The target was threonine dehydratase from Bacillaceae.

Target sequence: MEYSLYKKDGKFPCDVTVDYENMVFTVRDSDTTGEVFNSASEVAEWIKQHWSVDQFQQPDDYYDLMKHLESSLQEEIKYE

Starting minibinder: SRERELEEAIKRAKELLKKYIDNLSEKFRKIAIKILNDPKILERVVRAVVERFGAREFEDEPTLVVLYLIALYRRLYQ

Computed backbone of the complex, before any changes:
Amino acid sequence: MEYSLYKKDGKFPCDVTVDYENMVFTVRDSDTTGEVFNSASEVAEWIKQHWSVDQFQQPDDYYDLMKHLESSLQEEIKYE
Amino acid sequence: SRERELEEAIKRAKELLKKYIDNLSEKFRKIAIKILNDPKILERVVRAVVERFGAREFEDEPTLVVLYLIALYRRLYQ
């Protein structure tokens, strides 16, 4: 699953990939810098540390992302 | 045609890794260098990306493809 979010002052969209089928977990920030992770838990923790809802044009996009990450944590438990 | 598609994706992956290497943290930059320096590794991670995400991703989402190459390198070699 891939999520695209737009910050208020960002040149590029933020993009979050959480894909257990392919084992790909990545974040691309609005400056096109990126991080690679091993799990949805690591993605969620990084986002909580580096992003806040106030940065985004549509706060619901942030809440929807965090809700989907919570669901992905349930999938993570199954694959352990 | 799949072989040609893969060859084109490999060529594009080299360009993208070089172009966006400075967008990566140090540990991932080191992985990008390992991919660039070994043709067998490059082909294998590019094939993995093409099979999972499609070859169009290399044109449509260049900075995501760089991350996916690194992610799949880690799955294959770590």
């Amino acid at each position: 699953m891939e999520y695209s979010l737009y910050k208020k002052d960002g040149k590029f969209p933020c993009d979050v990939t959480v894909d257990y089928e392919n084992m790909v977990f990545t974040v691309r920030d609005s400056d096109t810098t990126g991080e690679v992770f091993n799990s949805a838990s690591e993605v969620a923790e990084w986002i909580k540390q580096h992003w806040s809802v106030d940065q985004f044009q549509q706060p619901d996009d942030y809440y929807d992302l965090m809700k989907h990450l919570e669901s992905s944590l349930q999938e993570e438990i199954k694959y352990e | 045609s799949r072989e040609r598609e893969l060859e084109e994706a490999i060529k594009r992956a080299k360009e993208l890794l070089k172009k966006y290497i400075d967008n990566l943290s140090e540990k991932f930059r080191k992985i990008a260098i390992k991919i660039l320096n070994d043709p067998k590794i490059l082909e294998r991670v590019v094939r993995a990306v093409v099979e999972r995400f499609g070859a169009r991703e290399f044109e449509d989402e260049p900075t995501l493809v760089v991350l996916y190459l690194i992610a799949l390198y880690r799955r294959l070699y770590q």

All structures and binding changes described here were predicted by computation, and none was measured.

Trial 1 made A48F in the binder's helix 3, where Ala48 had no steady target contact. Once the edit was made, the binder was predicted to grip the target far more loosely than the starting design, the first incumbent. No reliable pose emerged. The position may have lacked room for an aromatic ring.

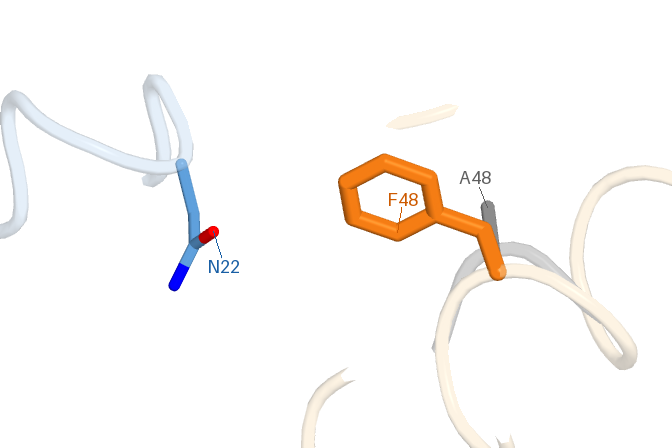
A48F near target Asn22, laid onto the incumbent's pose, with the old side chain gray, the new one orange and target residues blue. Only one of the repeated predictions is pictured each time, with dashes for its possible hydrogen bonds; the discussion ignores those that don't recur across predictions.

Trial 2 made L64Q+Y68L+R75Y in helix 5. Binder Leu64 had rested against target Asp15 and Arg28, and binder Arg75 against target Met23. Binder Tyr68 had covered target Thr17, Val24 and Thr26, hydrogen-bonding to Thr17. As a result of these edits, much predicted affinity was lost. The binder could not be placed with confidence. Removing the tyrosine's ring and hydroxyl was one plausible cause, though no edit was isolated.

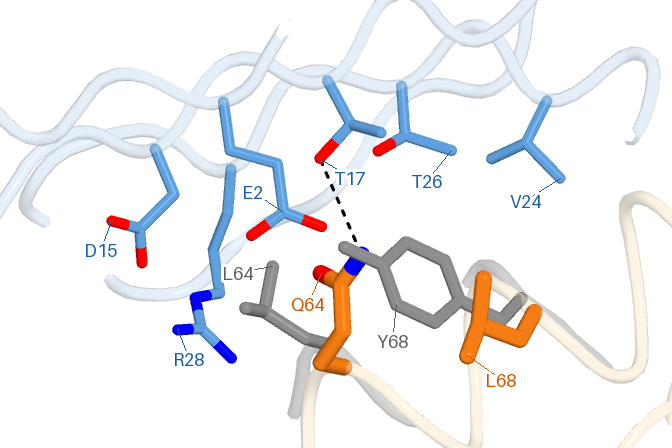
Y68L and L64Q with target Asp15, Thr17, Val24, Thr26 and Arg28.

Trial 3 made F53Q in helix 3, where the binder's phenylalanine had touched target Val24. Following the edit, the target was expected to be bound far worse than by the incumbent. The new contacts were uncertain, but a flexible, polar glutamine probably made a poor cover for the nonpolar valine.

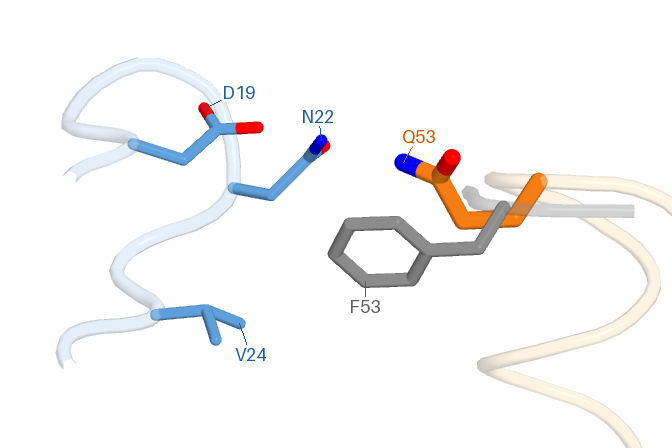
F53Q laid onto the incumbent's pose, with target Asp19, Asn22 and Val24.

Trial 4 made L67H in helix 5. Binder Leu67 had lain across target Thr26, Arg28, Gly34 and Val36, all in strands. With histidine in place, the modelled grip was far looser than the incumbent's. No dependable pose was found. Burying the ring's polar nitrogens without suitable partners may have been costly.

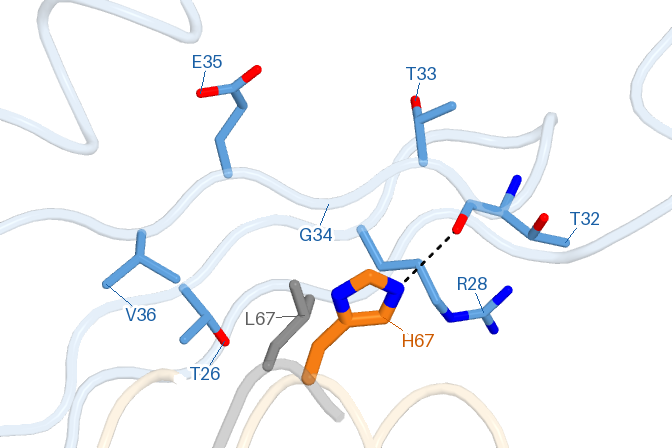
L67H with target Thr26, Arg28, Gly34 and Val36.

Trial 5 made F28L+A48F. Binder Phe28, in helix 2, had touched target Glu35 and Val36, while binder Ala48 had no regular partner on the target. As a result of the pair, computed affinity fell sharply. The complex had no trustworthy arrangement. A48F had done similar damage alone, so the trial said little about F28L.

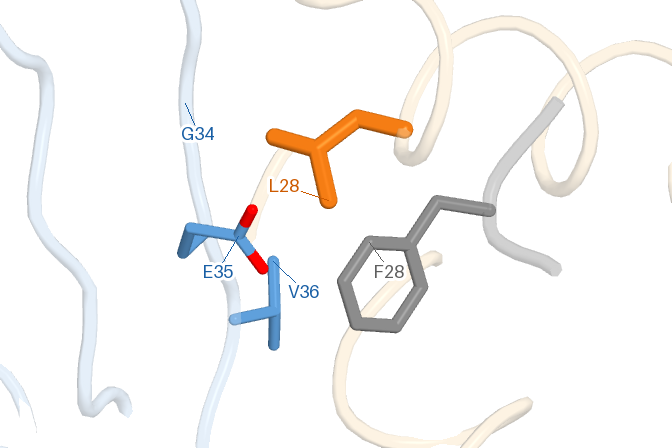
F28L with target Gly34, Glu35 and Val36.

Trial 6 made E61M+L64K. Glu61, in a binder loop, had formed a salt bridge with target Arg28, and binder Leu64 had leaned on that arginine and target Asp15. Following these edits, predicted binding was far worse than the incumbent's. The pose was uncertain. Removing an acid and adding a lysine beside the positive arginine probably turned attraction into repulsion, though each edit's share was unknown.

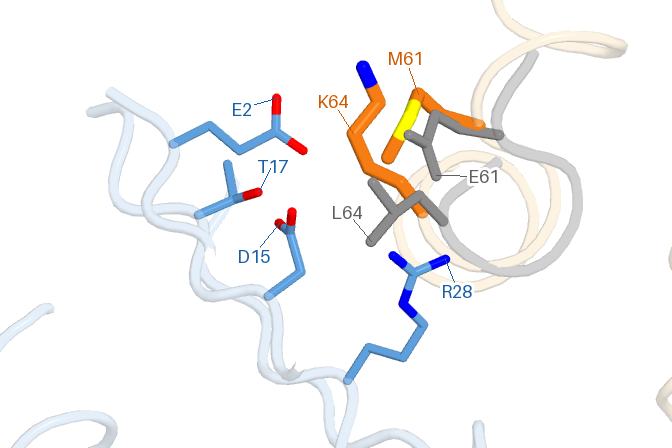
L64K and E61M laid onto the incumbent's pose, with target Asp15 and Arg28.

Trial 7 made L16I+K19E+F28L. Leu16 and Lys19, in the binder's helix 1, had no lasting target contacts, and binder Phe28 had met target Glu35 and Val36. Once the edits were made, the binder was predicted to hold the target more tightly, and it became the incumbent. Binder Ile16 and Glu19 stayed off the interface. Binder Leu28 kept only target Val36, against which binder Arg74 now also packed. A better fit around that valine may have helped, but no single edit could be credited.

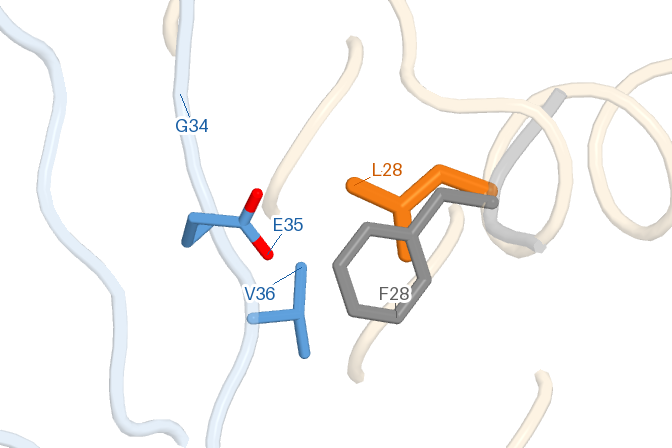
F28L beside target Gly34, Glu35 and Val36.

Trial 8 made A48F on the new incumbent, whose Ala48 likewise had no steady target contact. As a result, a large amount of predicted affinity was lost. Binder Phe48 did not engage the target either, so the contacts did not explain the loss. The larger side chain may have disturbed the packing of the binder's own helices.

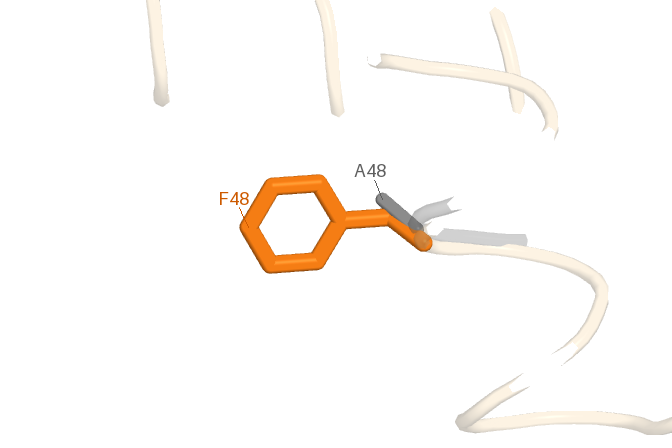
A48F, with no target residue near enough to be drawn.

Trial 9 made L72I in helix 5, where the binder's leucine had sat against target Val24. Following the edit, the target was expected to be bound better than by the incumbent, and L72I was carried forward. Binder Ile72 touched the same valine, so the contacts alone gave no explanation. Isoleucine is similarly nonpolar but branches nearer the backbone, which may have given a closer fit.

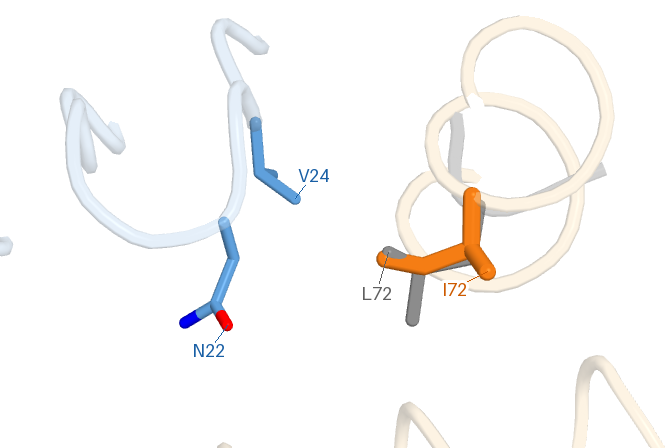
L72I with target Asn22 and Val24.

Trial 10 made N23D+R52A. Binder Asn23, in helix 1, had hydrogen-bonded to the backbone and side chain of target Thr32. Binder Arg52, in helix 3, had touched and hydrogen-bonded to target Asn22. Once both were changed, the predicted grip was far looser than the incumbent's. No reliable placement emerged. Aspartate lacks the amide's hydrogen-bond donor and alanine lacks the arginine's reach, so either edit could have been responsible.

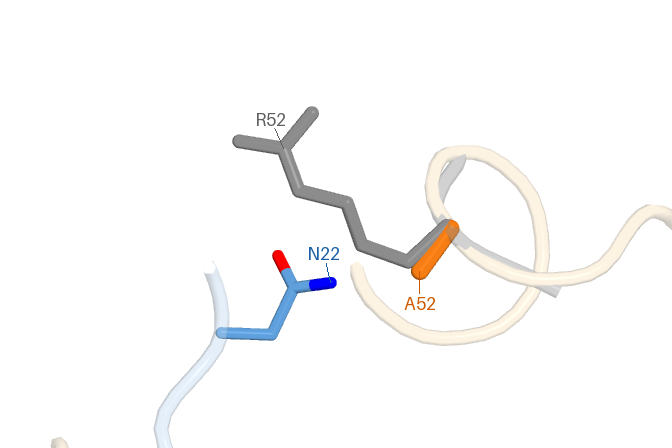
R52A laid onto the incumbent's pose, with target Asn22.

Trial 11 made I21F+A48F+Y77F in helices 1, 3 and 5, at positions with no consistent target contact. As a result of these edits, computed affinity dropped steeply. The binding pose was left in doubt. A48F was the likeliest cause, given its effect alone, although the other edits could not be cleared.

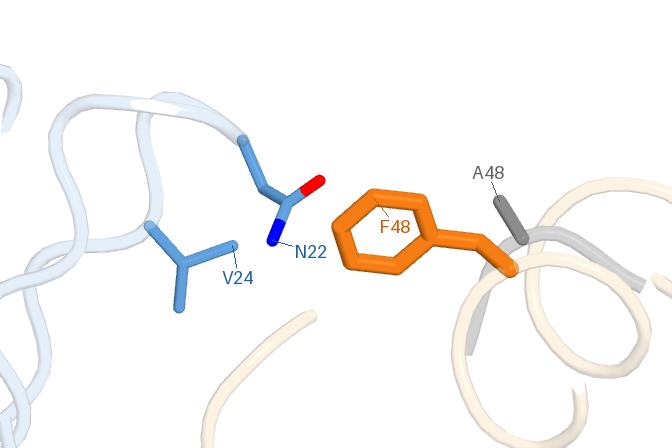
A48F laid onto the incumbent's pose, with target Asn22 and Val24.

Trial 12 made E57R+L67K+I72V. Binder Glu57, in helix 4, had sat near the like-charged target Glu2. Binder Leu67 had covered target Thr26, Arg28, Gly34 and Val36, and binder Ile72 had met target Val24. Following the edits, the target was predicted to be bound far worse. The new contacts could not be established. A lysine partly buried beside the target's arginine may have outweighed any benefit of reversing the charge at position 57, and the smaller valine may also have cost packing.

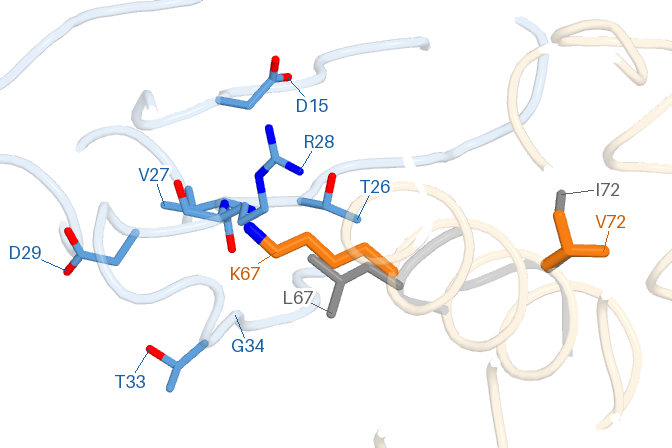
L67K and I72V laid onto the incumbent's pose, with target Thr26, Arg28 and Gly34.

Trial 13 made L64H, replacing the binder leucine that lay against target Asp15 and Arg28. Once it was made, the binder was expected to grip more loosely than the incumbent. Binder His64 only grazed target Asp15. Binder Asn23 lost its bond to the side chain of target Thr32, and binder Thr63 and Tyr68 slipped off target Thr32 and Thr26, respectively. Binder Phe53 reached target Asn22 and binder Tyr68 gained a hydrogen bond to target Glu2, but these did not compensate. The leucine probably helped seat the helix against the target's arginine.

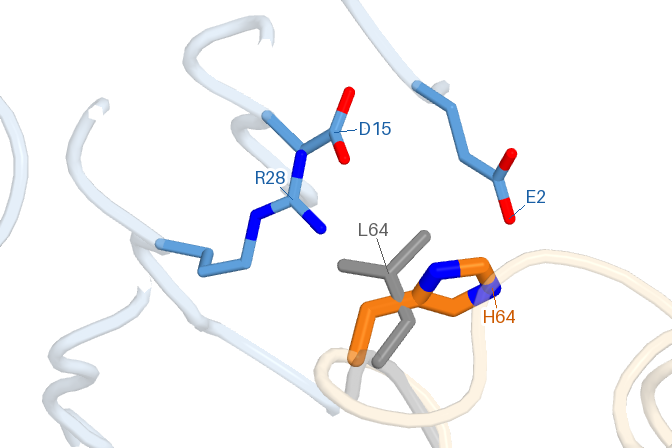
L64H with target Glu2, Asp15 and Arg28.

Trial 14 made E61R+T63Y. Both binder residues had held target Arg28, Glu61 by a salt bridge and Thr63, in helix 5, by a hydrogen bond. The threonine had also touched target Thr32. As a result of the pair, much modelled affinity was lost. No credible pose remained. Arginine facing arginine probably caused repulsion, and tyrosine may have been too bulky, but the two effects were not separated.

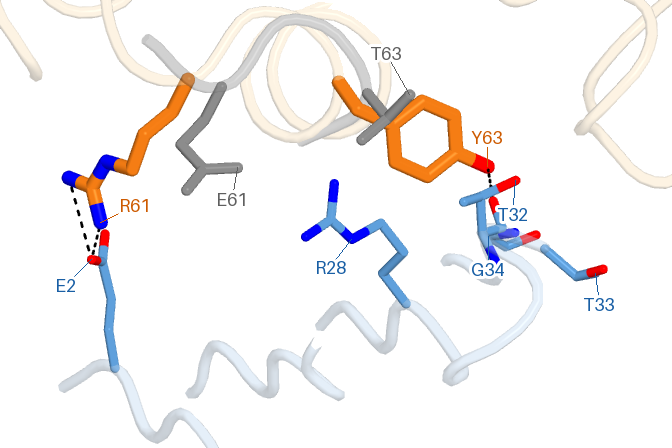
T63Y and E61R with target Glu2, Arg28 and Thr32.

Trial 15 made F53Y+L64E+L67H. Binder Phe53 had touched target Val24, binder Leu64 had met target Asp15 and Arg28, and binder Leu67 had spanned target Thr26, Arg28, Gly34 and Val36. Following the edits, computed binding was far worse than the incumbent's. The binder's position was uncertain. L67H had been very damaging alone and may have sufficed, while the new glutamate may also have repelled target Asp15.

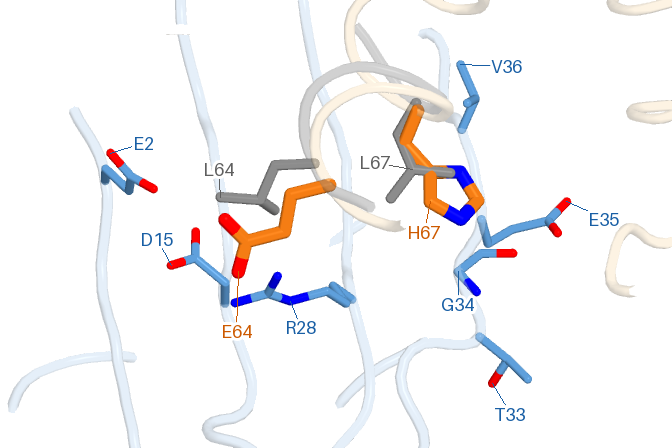
L67H and L64E laid onto the incumbent's pose, with target Asp15, Arg28, Gly34 and Val36.

Trial 16 made F53H, changing the binder ring that rested on target Val24. With this edit made, the predicted hold was far looser than the incumbent's. Binder His53 left the valine and hydrogen-bonded to target Asn22. Binder Tyr68 lost its bond to target Thr17 and its contact with target Thr26. One like-charge pairing also replaced another, as binder Glu57 left target Glu2 and binder Glu61 approached target Asp15. Together with F53Q, this suggested that position 53 needed nonpolar packing more than a hydrogen bond.

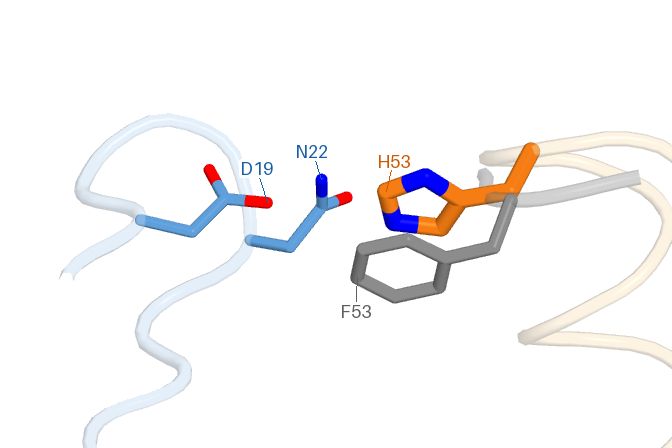
F53H with target Asp19 and Asn22, the incumbent laid onto the new pose.

Trial 17 made L67F+R75M. Binder Leu67 had lain on target Thr26, Arg28, Gly34 and Val36, and binder Arg75 on target Met23. As a result of the edits, predicted affinity was neither clearly gained nor lost, and the incumbent stayed. Binder Phe67 kept the leucine's partners and added target Thr33, binder Met75 still touched target Met23, and binder Tyr68 came off target Thr26. The site at position 67 apparently accepted a nonpolar ring, though the edits could have offset each other.

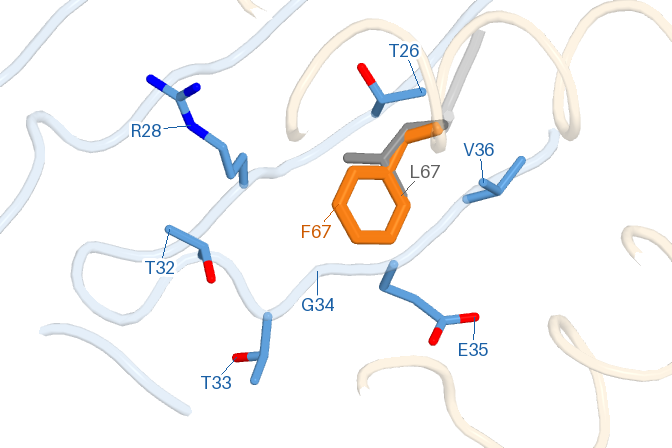
L67F with target Thr26, Arg28, Thr33, Gly34 and Val36.

Trial 18 made E57D+L67K+Y68T. Binder Glu57 had been near target Glu2, and binder Leu67 on target Thr26, Arg28, Gly34 and Val36. Binder Tyr68 had bonded to target Thr17 while covering it and target Val24 and Thr26. Following the edits, the target was expected to be bound far worse. No pose could be trusted. Adding a charge at 67 and shortening the side chain at 68 probably stripped away central packing.

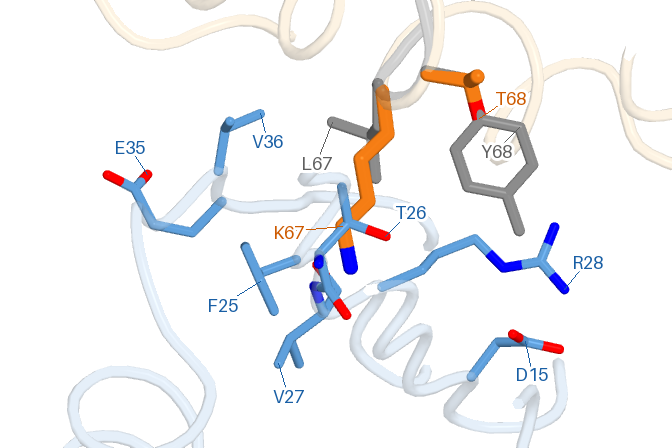
L67K and Y68T laid onto the incumbent's pose, with target Thr26, Arg28 and Val36.

Trial 19 made K30E+Y77F in helices 2 and 5, where neither binder residue had steadily touched the target. Once the edits were made, the binder was predicted to grip more tightly than the incumbent, and both were kept. The new residues also stayed off the interface, while binder Arg75 gained contact with target Asn22. The effect was presumably indirect, perhaps through overall charge or helix packing, and could not be assigned to either edit.

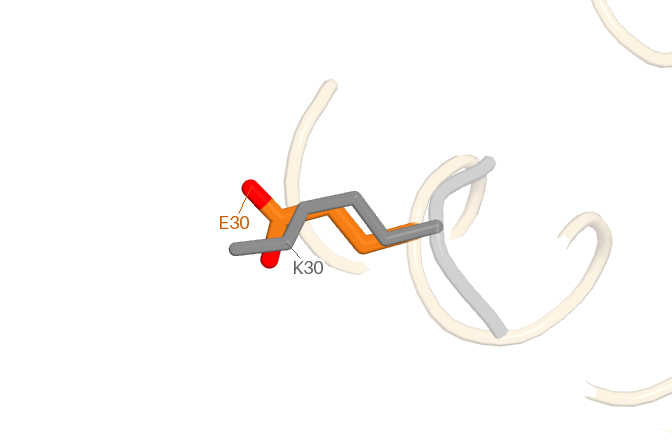
K30E, with no target residue close enough to appear.

The best design overall carried L16I+K19E+F28L+K30E+L72I+Y77F. It was predicted to bind far better than the starting design, and its interface was modelled with confidence.

Final sequence: SRERELEEAIKRAKEILKEYIDNLSEKLREIAIKILNDPKILERVVRAVVERFGAREFEDEPTLVVLYLIAIYRRLFQ

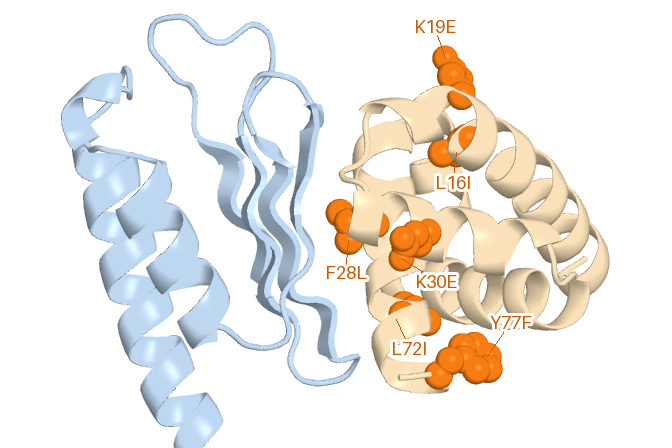
The whole final complex, with the target pale blue, the binder pale orange and side chains that differ from the start as orange spheres.

The predictions favored a largely nonpolar binder face laid across the target's strands. Binder Phe53, Tyr68, Ala71 and Ile72 surrounded target Val24, binder Leu28, Leu67 and Ile70 covered target Val36, and binder Leu64 rested on target Asp15 and Arg28. Single edits supported phenylalanine at 53, leucine at 64 and 67, and isoleucine at 72. Phenylalanine at 67 was tolerated alongside R75M.

Around that face, the favored design kept well-matched polar groups, though none was tested alone. Binder Glu61 and Thr63 gave target Arg28 an acid and a hydroxyl, binder Tyr68 hydrogen-bonded to target Thr17, and the amide of binder Asn23 bonded to target Thr32. Among the binder's arginines, Arg52 formed a salt bridge with target Asp19, Arg74 bonded to target Asn38 and the backbone of target Val36, and Arg75 to the backbone of target Asn22.

The predictions disfavored polar replacements at binder positions 53, 64 and 67, a bulky ring at 48, and combinations that removed the acid at 61, the tyrosine at 68, or the amide at 23 together with the arginine at 52. They favored preserving those positions while making modest nonpolar substitutions, alone or alongside lysine-to-glutamate edits away from the interface.